# A Minibinder on the Helices of Sigma Factor rfaY

Let us begin with a phenylalanine, set in a loop amid the helices that formed most of the binding site. It belonged to our target, the probable RNA polymerase sigma factor rfaY from Planctomycetota.

Here is the target sequence, which may be one domain of the protein: MDETARQATRQWTLAQPAVSAFVTSMVRDFGDRDDVLQEVAVAVIESYDSYDPELPFVPWAIGVARNQVNLYMRNRRKDLLVFDDDAIACLAVAIPTVAQQDSAKLDFVTECLGGLENRARRLFELRYQKNMKPAAIAERVDMSANSVAKALQRIRDRVRNCVERKSVEAMS

And here is the starting minibinder, 80 residues long: MSYEEFFKKYFSKLKKYLDEEAEKLGIKPPSEEIARGGFNFFLEKFQLLHSDPEEDEELVDEEMKDLAKNFVEALKEAQQ

A model of the two together, with the target as the first chain:
Amino acid sequence: MDETARQATRQWTLAQPAVSAFVTSMVRDFGDRDDVLQEVAVAVIESYDSYDPELPFVPWAIGVARNQVNLYMRNRRKDLLVFDDDAIACLAVAIPTVAQQDSAKLDFVTECLGGLENRARRLFELRYQKNMKPAAIAERVDMSANSVAKALQRIRDRVRNCVERKSVEAMS
Amino acid sequence: MSYEEFFKKYFSKLKKYLDEEAEKLGIKPPSEEIARGGFNFFLEKFQLLHSDPEEDEELVDEEMKDLAKNFVEALKEAQQ
């Protein structure tokens, strides 16, 4: 694999939460979100040599995503949710900003995840780090989709309570 | 719960919190389009953290206020 392609993949992996949040703010359908994000990933890799490495990567990747969202919006026949260019520009800044402000919470999440048993940690990783939907997770780990959803709820509750405790401790 | 059910239940409350935060910061309230973008982001974050919103309504309300504050702050900074 080309070293440039390795760099682009690493940068994309780090930017993906912010880009995903932006696309999610604009695209309601789960299937369409995945398709748009896949097109953004391809476009980011294919356009990486036009990225100026002296500038922040995430804003550039959001610009790529904005182009893909615009293409998606133009091709919709039944989309009743319409965003004008000014709204898209505002969301392209505000949504990634809010999504990235959770980085301190993500550090606490990492610490709290260390307390999960192997099975619980695996389910959490598949859902939130690999972006697998519960139905796909259920197939991989030989569980029903309902059982995966219930297990993820319990895991989220445990992690949320742990993060909340650490946040309170950090403020004191 | 479907997108339409979430929207009916929570959008007006989120919009209210967004307008309140905008007033505090002296900026124009977010347009309906921008508020819908914030709502779509909130809904996705909420579904990651909560599978039964009726059992967690107090926590949902607190997270909605928190999102509204942070989102309006981000909008203000984006205008600079």

All structures and outcomes here came from computation, and no affinity was measured.

The binder began with its second helix against target A21, T24 and S25, and its third along a greasy stretch from target L91 to V98. Each round mutated the current lead, meaning the best design up to that point.

## The second helix

Round 1 paired N40->T with L48->I. The variant showed far poorer predicted binding. Binder N40 had rested on target S25 and hydrogen-bonded to its backbone, while binder L48 had no regular partner. The mutant could not be placed reliably. Threonine may have lacked asparagine's reach, and both new side chains were beta-branched, which helices tend to dislike, but neither was tested alone.

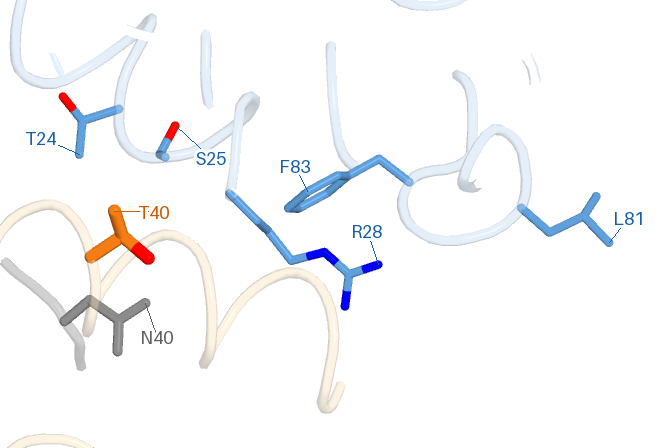
Binder N40->T near target T24, S25 and R28, with the old side chain gray, the new one orange and target residues blue. In every panel, a dashed line is a polar contact in that particular model; the text counts only contacts that most of the models share.

Round 2 tried L49->E, and the computed verdict on binding was much worse. Binder L49 had made no consistent contact, and the variant had no dependable docking position, so the contacts left this loss unexplained.

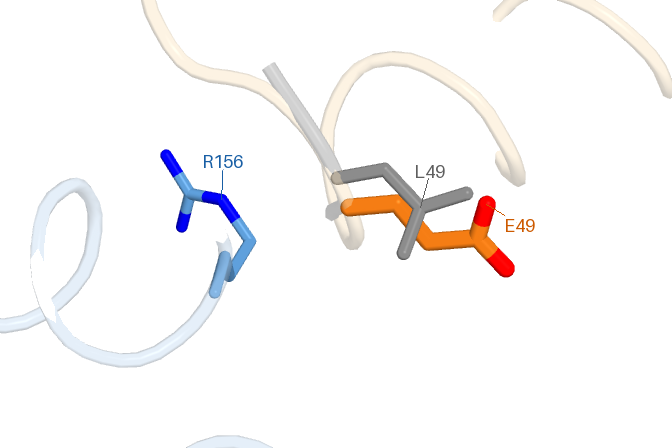
Binder L49->E near target R156, with the variant laid onto the earlier design's pose.

Round 3 gave the binder E44->Q and L49->F, and its affinity was expected to hold about steady. Binder Q44 traded the salt bridge with target R33 for a hydrogen bond to target T24, while the new phenylalanine only grazed target L106. Binder D66 also lost its bridge to target K105. The hydrogen bond may have offered some compensation. The starting design remained the current lead.

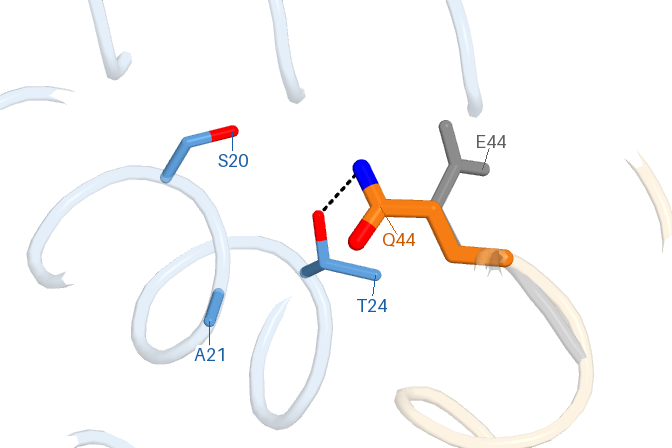
Binder E44->Q beside target S20, A21 and T24, with the old binder laid onto the new pose.

Round 4 brought F41->Y, and modelled recognition of the target was better. The phenylalanine had lain among target A21, I95, V98 and A99. Tyrosine kept most of that seat, reached target A18 and hydrogen-bonded to target D102. A greasy patch with an acid at its rim plausibly suited a ring tipped with a hydroxyl. Y41 was carried forward.

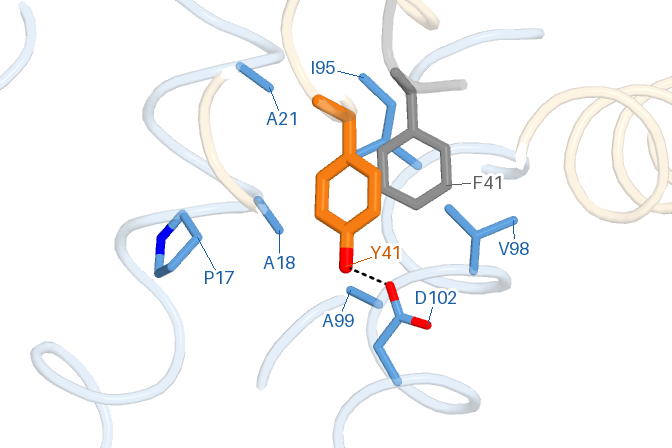
Binder F41->Y among target A18, A21, I95, V98, A99 and D102.

## The face of the third helix

Round 5 made F71->E, a variant that showed far weaker binding in the prediction. Binder F71 had covered target L91, A94 and V98, and with glutamate no trustworthy complex emerged. The likely cost was pressing a charge against hydrocarbon, which could not replace the water around it.

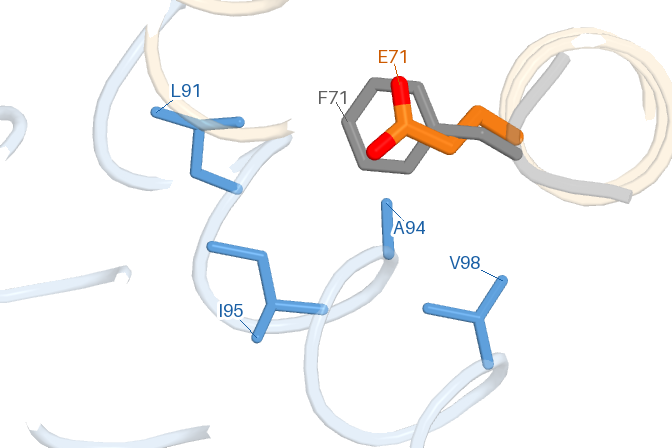
Binder F71->E facing target L91, A94, I95 and V98, with the variant laid onto the earlier design's pose.

Round 6 moved next door with N70->R, and the verdict was improved predicted binding. The asparagine had only brushed target V98, Q101 and K105. Arginine hydrogen-bonded to target Q101 and formed a salt bridge with target D102, so length and positive charge both seemed useful at this polar edge. R70 joined Y41 in the current lead.

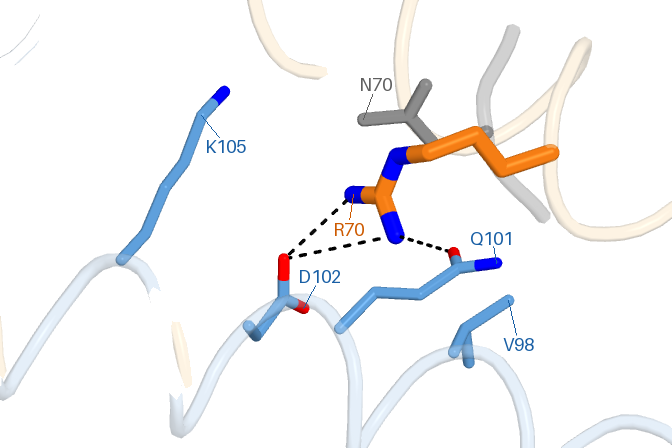
Binder N70->R beside target V98, Q101, D102 and K105.

## Around the glycine of the second helix

Round 7 combined G37->N with Y41->M, and affinity was predicted to fall sharply. Binder G37 had been just within reach of target S25, F83, L91 and I95. Asparagine hydrogen-bonded to target S25 and pressed on M26 and L91, and the binder shifted. Methionine gave up the tyrosine's hydrogen bond to target D102 and its packing against A21 and A99. Crowding, the missing tyrosine or both could have been responsible.

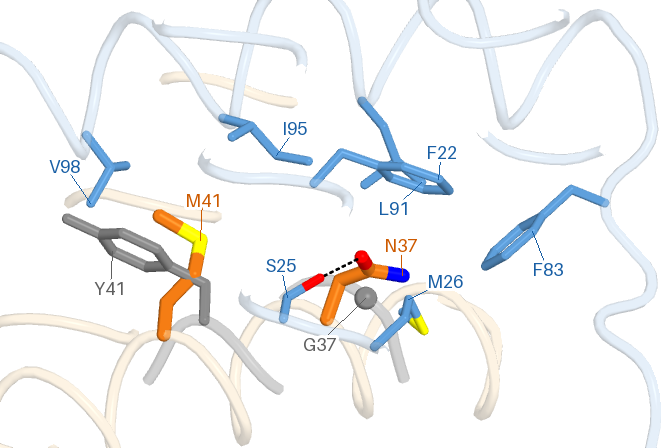
Binder Y41->M and G37->N among target S25, M26, F83, L91, I95 and V98.

Round 8 paired G37->T with A74->L, and computed recognition was far poorer. Threonine leaned on target L91 and I95, while leucine met the same target residues as the alanine had, A94 and T97. Binder I34 came away from target C90, and binder Y41 from target A21. Extra bulk at either site may have wedged the helices apart.

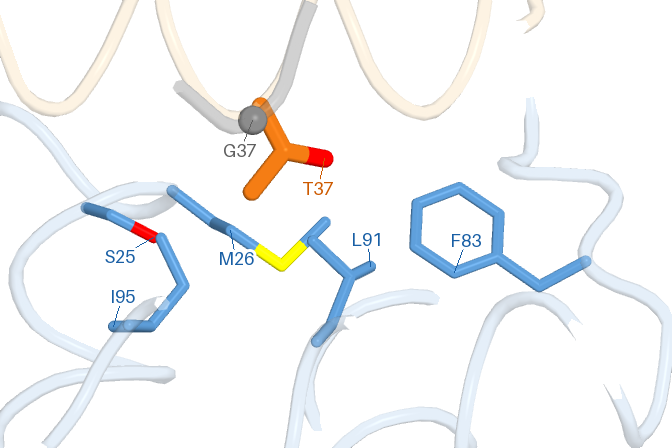
Binder G37->T near target S25, M26, F83, L91 and I95.

## The first helix and the edges of the interface

Round 9 introduced F6->L and S51->G, and this variant showed better predicted binding. Binder position 6 had no lasting target contact either way. Position 51, in a loop, went from skimming target R127 and N131 to skimming Y128 and R156. The pose moved, and binder Y3 left target R28 for F30. A more flexible loop or a repacked core might have let the binder settle, though the contacts offered no clear cause. Both mutations were kept.

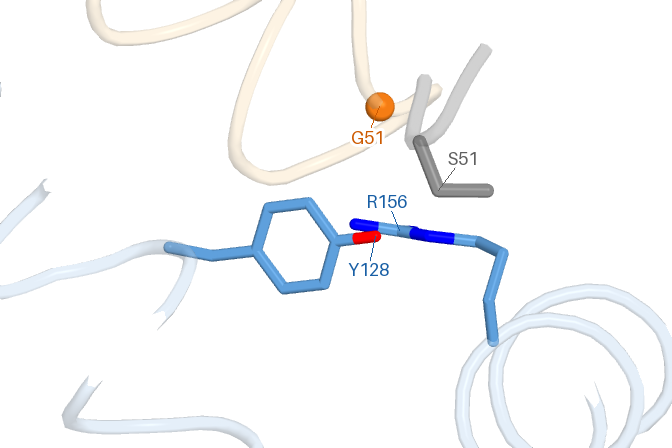
Binder S51->G near target Y128 and R156, with the old binder laid onto the new pose.

Round 10 tried Y3->E with D52->A, and the modelled verdict on binding was roughly steady. Binder position 3 exchanged packing against target T24 and F30 for a salt bridge with target R28, while alanine removed the bridge to target R127. Gains and losses may have cancelled, and neither mutation was retained.

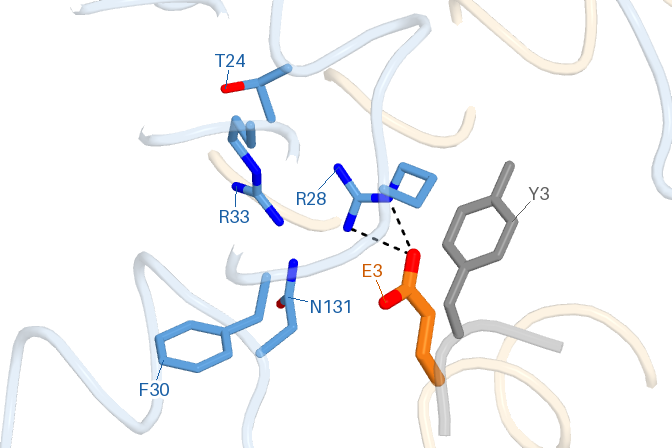
Binder Y3->E near target T24, R28, F30 and R33.

In round 11 the binder carried E4->D and Q47->K, and its expected affinity hardly moved. Binder position 4 lost a faint touch on target F30. Lysine kept the backbone hydrogen bond to target R156 and added a hydrogen bond to target N131. Such bonds compete with water, which may be why it bought so little. The current lead stood.

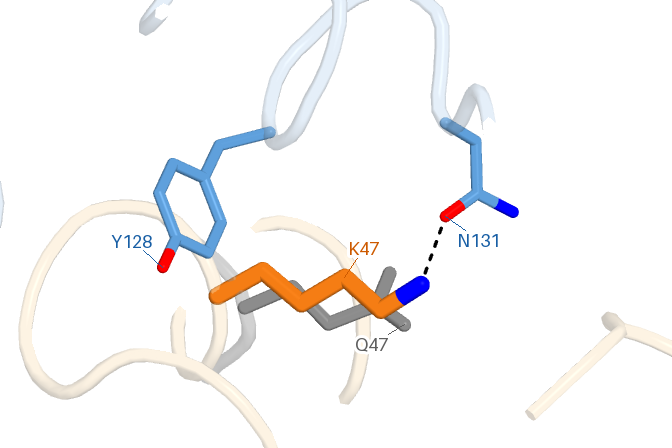
Binder Q47->K beside target Y128 and N131.

Round 12 combined Q47->F with A78->V, and predicted recognition was better. Phenylalanine preserved the backbone bond to target R156 and nestled against target F30, Y128 and N131. On the third helix, valine kept alanine's contact with target V93 and added C90. Each plausibly buried more nonpolar surface, so the credit could not be divided. Both entered the current lead.

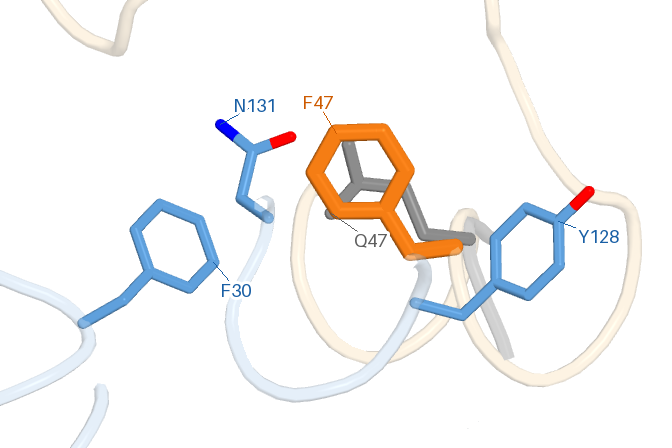
Binder Q47->F among target F30, Y128 and N131.

Round 13 made R36->K, and the variant showed essentially unchanged binding in the model. The arginine had sat near the like charge of target R28, whereas lysine lay against target L81. With the positive charge conserved, any relief was presumably small. The binder kept R36.

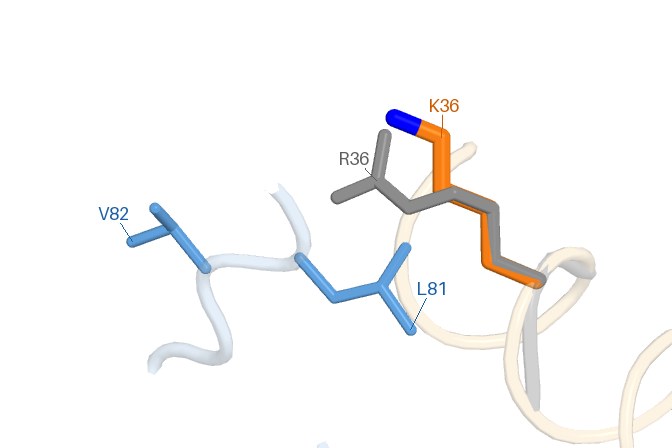
Binder R36->K beside target L81 and V82.

## The tip of the second helix and the neighbouring third helix

Round 14 paired M1->W with L49->M, and the computed verdict was weaker binding. By now binder L49 rested on target K105 and L106, with its backbone hydrogen-bonded to target R156. Methionine kept the packing and reached target V109, but lost that bond. Tryptophan lost the first residue's backbone bond to target N131, and binder F47 slipped off target F30 and N131. Either mutation might have loosened this end.

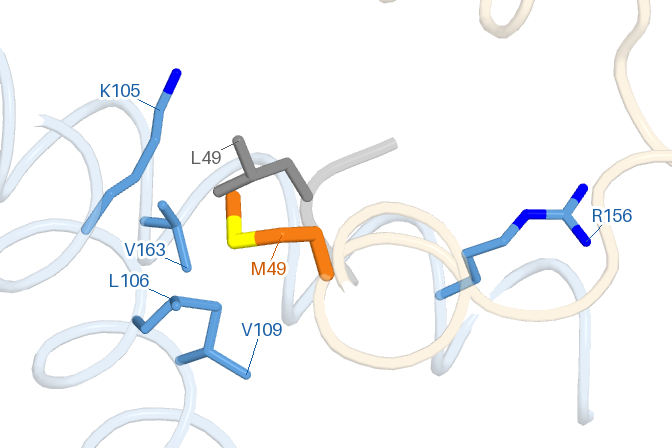
Binder L49->M among target K105, L106, V109 and R156.

Round 15 gave the binder L67->V, and its affinity was expected to fall. Leucine had reached target V98, whereas valine found no stable partner. Binder R70 and F71 picked up contact with that target residue, apparently without making up for the shorter side chain.

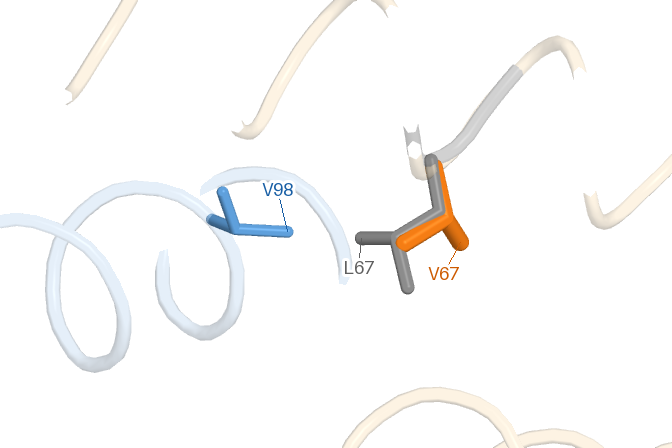
Binder L67->V near target V98.

Round 16 combined H50->P with F71->L, and modelled recognition was much poorer. Binder F71 had spanned target L91, A94 and I95, while leucine met A94 and V98. Binder H50 had lightly touched target R156 and R160, and proline brushed only the latter. Binder F47 again left target F30 and N131. Proline, which lacks a backbone NH, may have distorted the helix tip, and losing the ring may have hurt too.

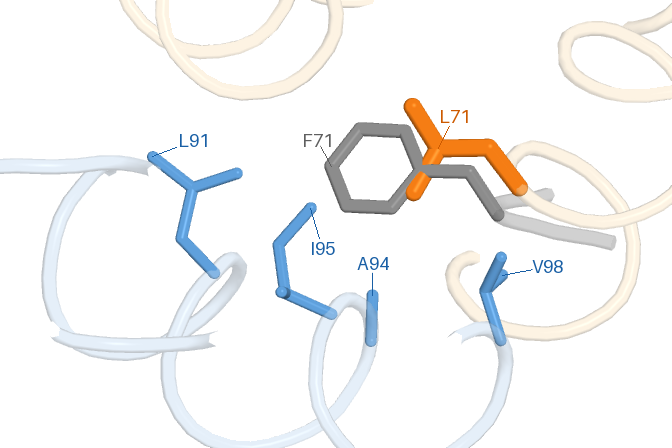
Binder F71->L facing target L91, A94, I95 and V98.

Round 17 tried L49->K, a variant that showed far poorer predicted binding. Lysine abandoned target K105 and L106 and the backbone bond to target R156, and merely grazed target Y128. New salt bridges elsewhere did not rescue it. Repulsion may have contributed, but glutamate had also fared badly here, while phenylalanine had been tolerated in an earlier pair. The simpler inference was a preference for a nonpolar side chain.

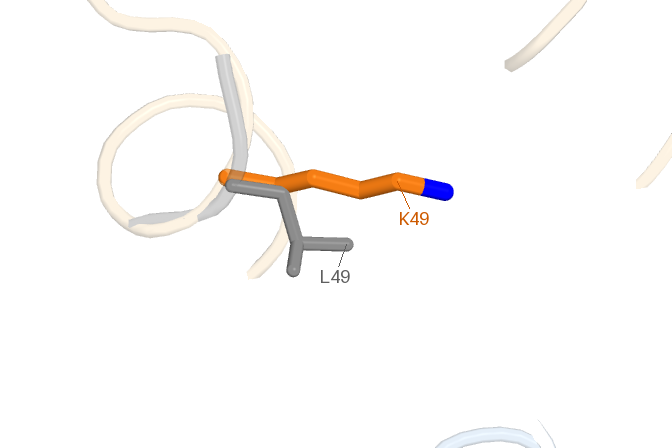
Binder L49->K, with the old binder laid onto the new pose and no target residue close enough to draw.

Round 18 paired L48->K with H50->P, and the verdict on predicted binding was far worse. Binder L48 had lain against target Q129, its backbone bonded to target R156, and lysine held neither contact. Proline met target Y128 as the pose shifted, and binder F47 lost target F30 and N131. Proline had featured in another large loss, which made it suspect, but it was never tested alone.

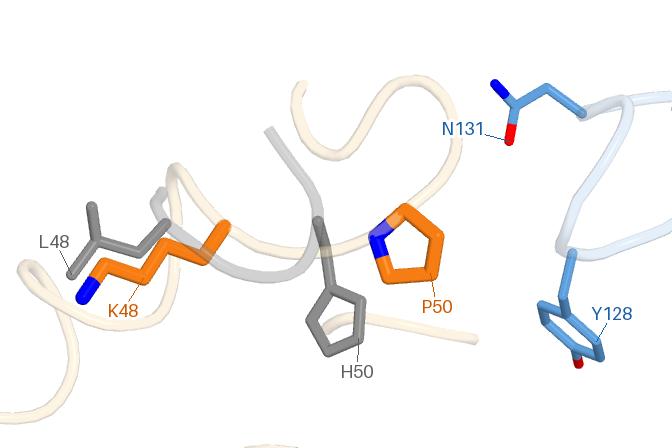
Binder L48->K and H50->P near target Y128 and N131, with the old binder laid onto the new pose.

## The interface as a whole

The best design was the lead from round 12, with predicted binding far better than the start. It carried F6->L, F41->Y, Q47->F, S51->G, N70->R and A78->V.

Here is its sequence: MSYEELFKKYFSKLKKYLDEEAEKLGIKPPSEEIARGGFNYFLEKFFLLHGDPEEDEELVDEEMKDLAKRFVEALKEVQQ

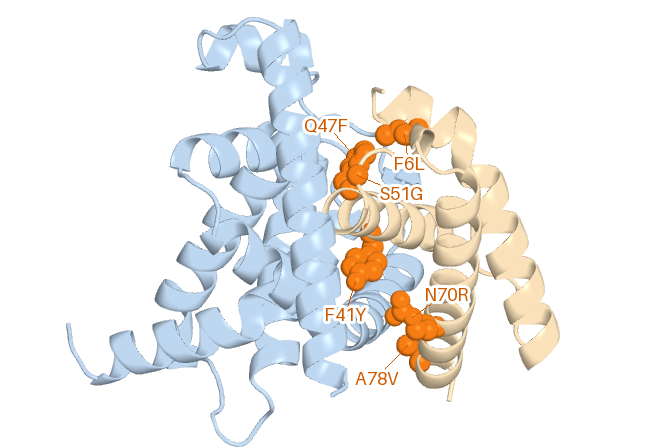
The whole final complex, with the target pale blue, the binder pale orange and side chains that differ from the start as orange spheres.

So what did this target want? The predictions favored nonpolar cover from target L91 to V98, supplied by binder F71, L67 and the ring of Y41. They also favored partners for target D102. Tyrosine at binder position 41 and arginine at 70 had the clearest support, since each helped as a single mutation.

At the tip of the second helix, they favored hydrophobic binder residues at 47 to 49, with the backbone presented to target R156. Binder F47 and V78 were supported only as a pair, as were L6 and G51. Binder positions 3, 4, 36, 44 and 52 appeared more forgiving.

The predictions argued against charge at binder position 49, an acid at 71 and a shorter side chain at 67. More tentatively, since these mutations came in pairs, they favored keeping binder G37 and A74 small, retaining N40 and L48, and avoiding proline at 50.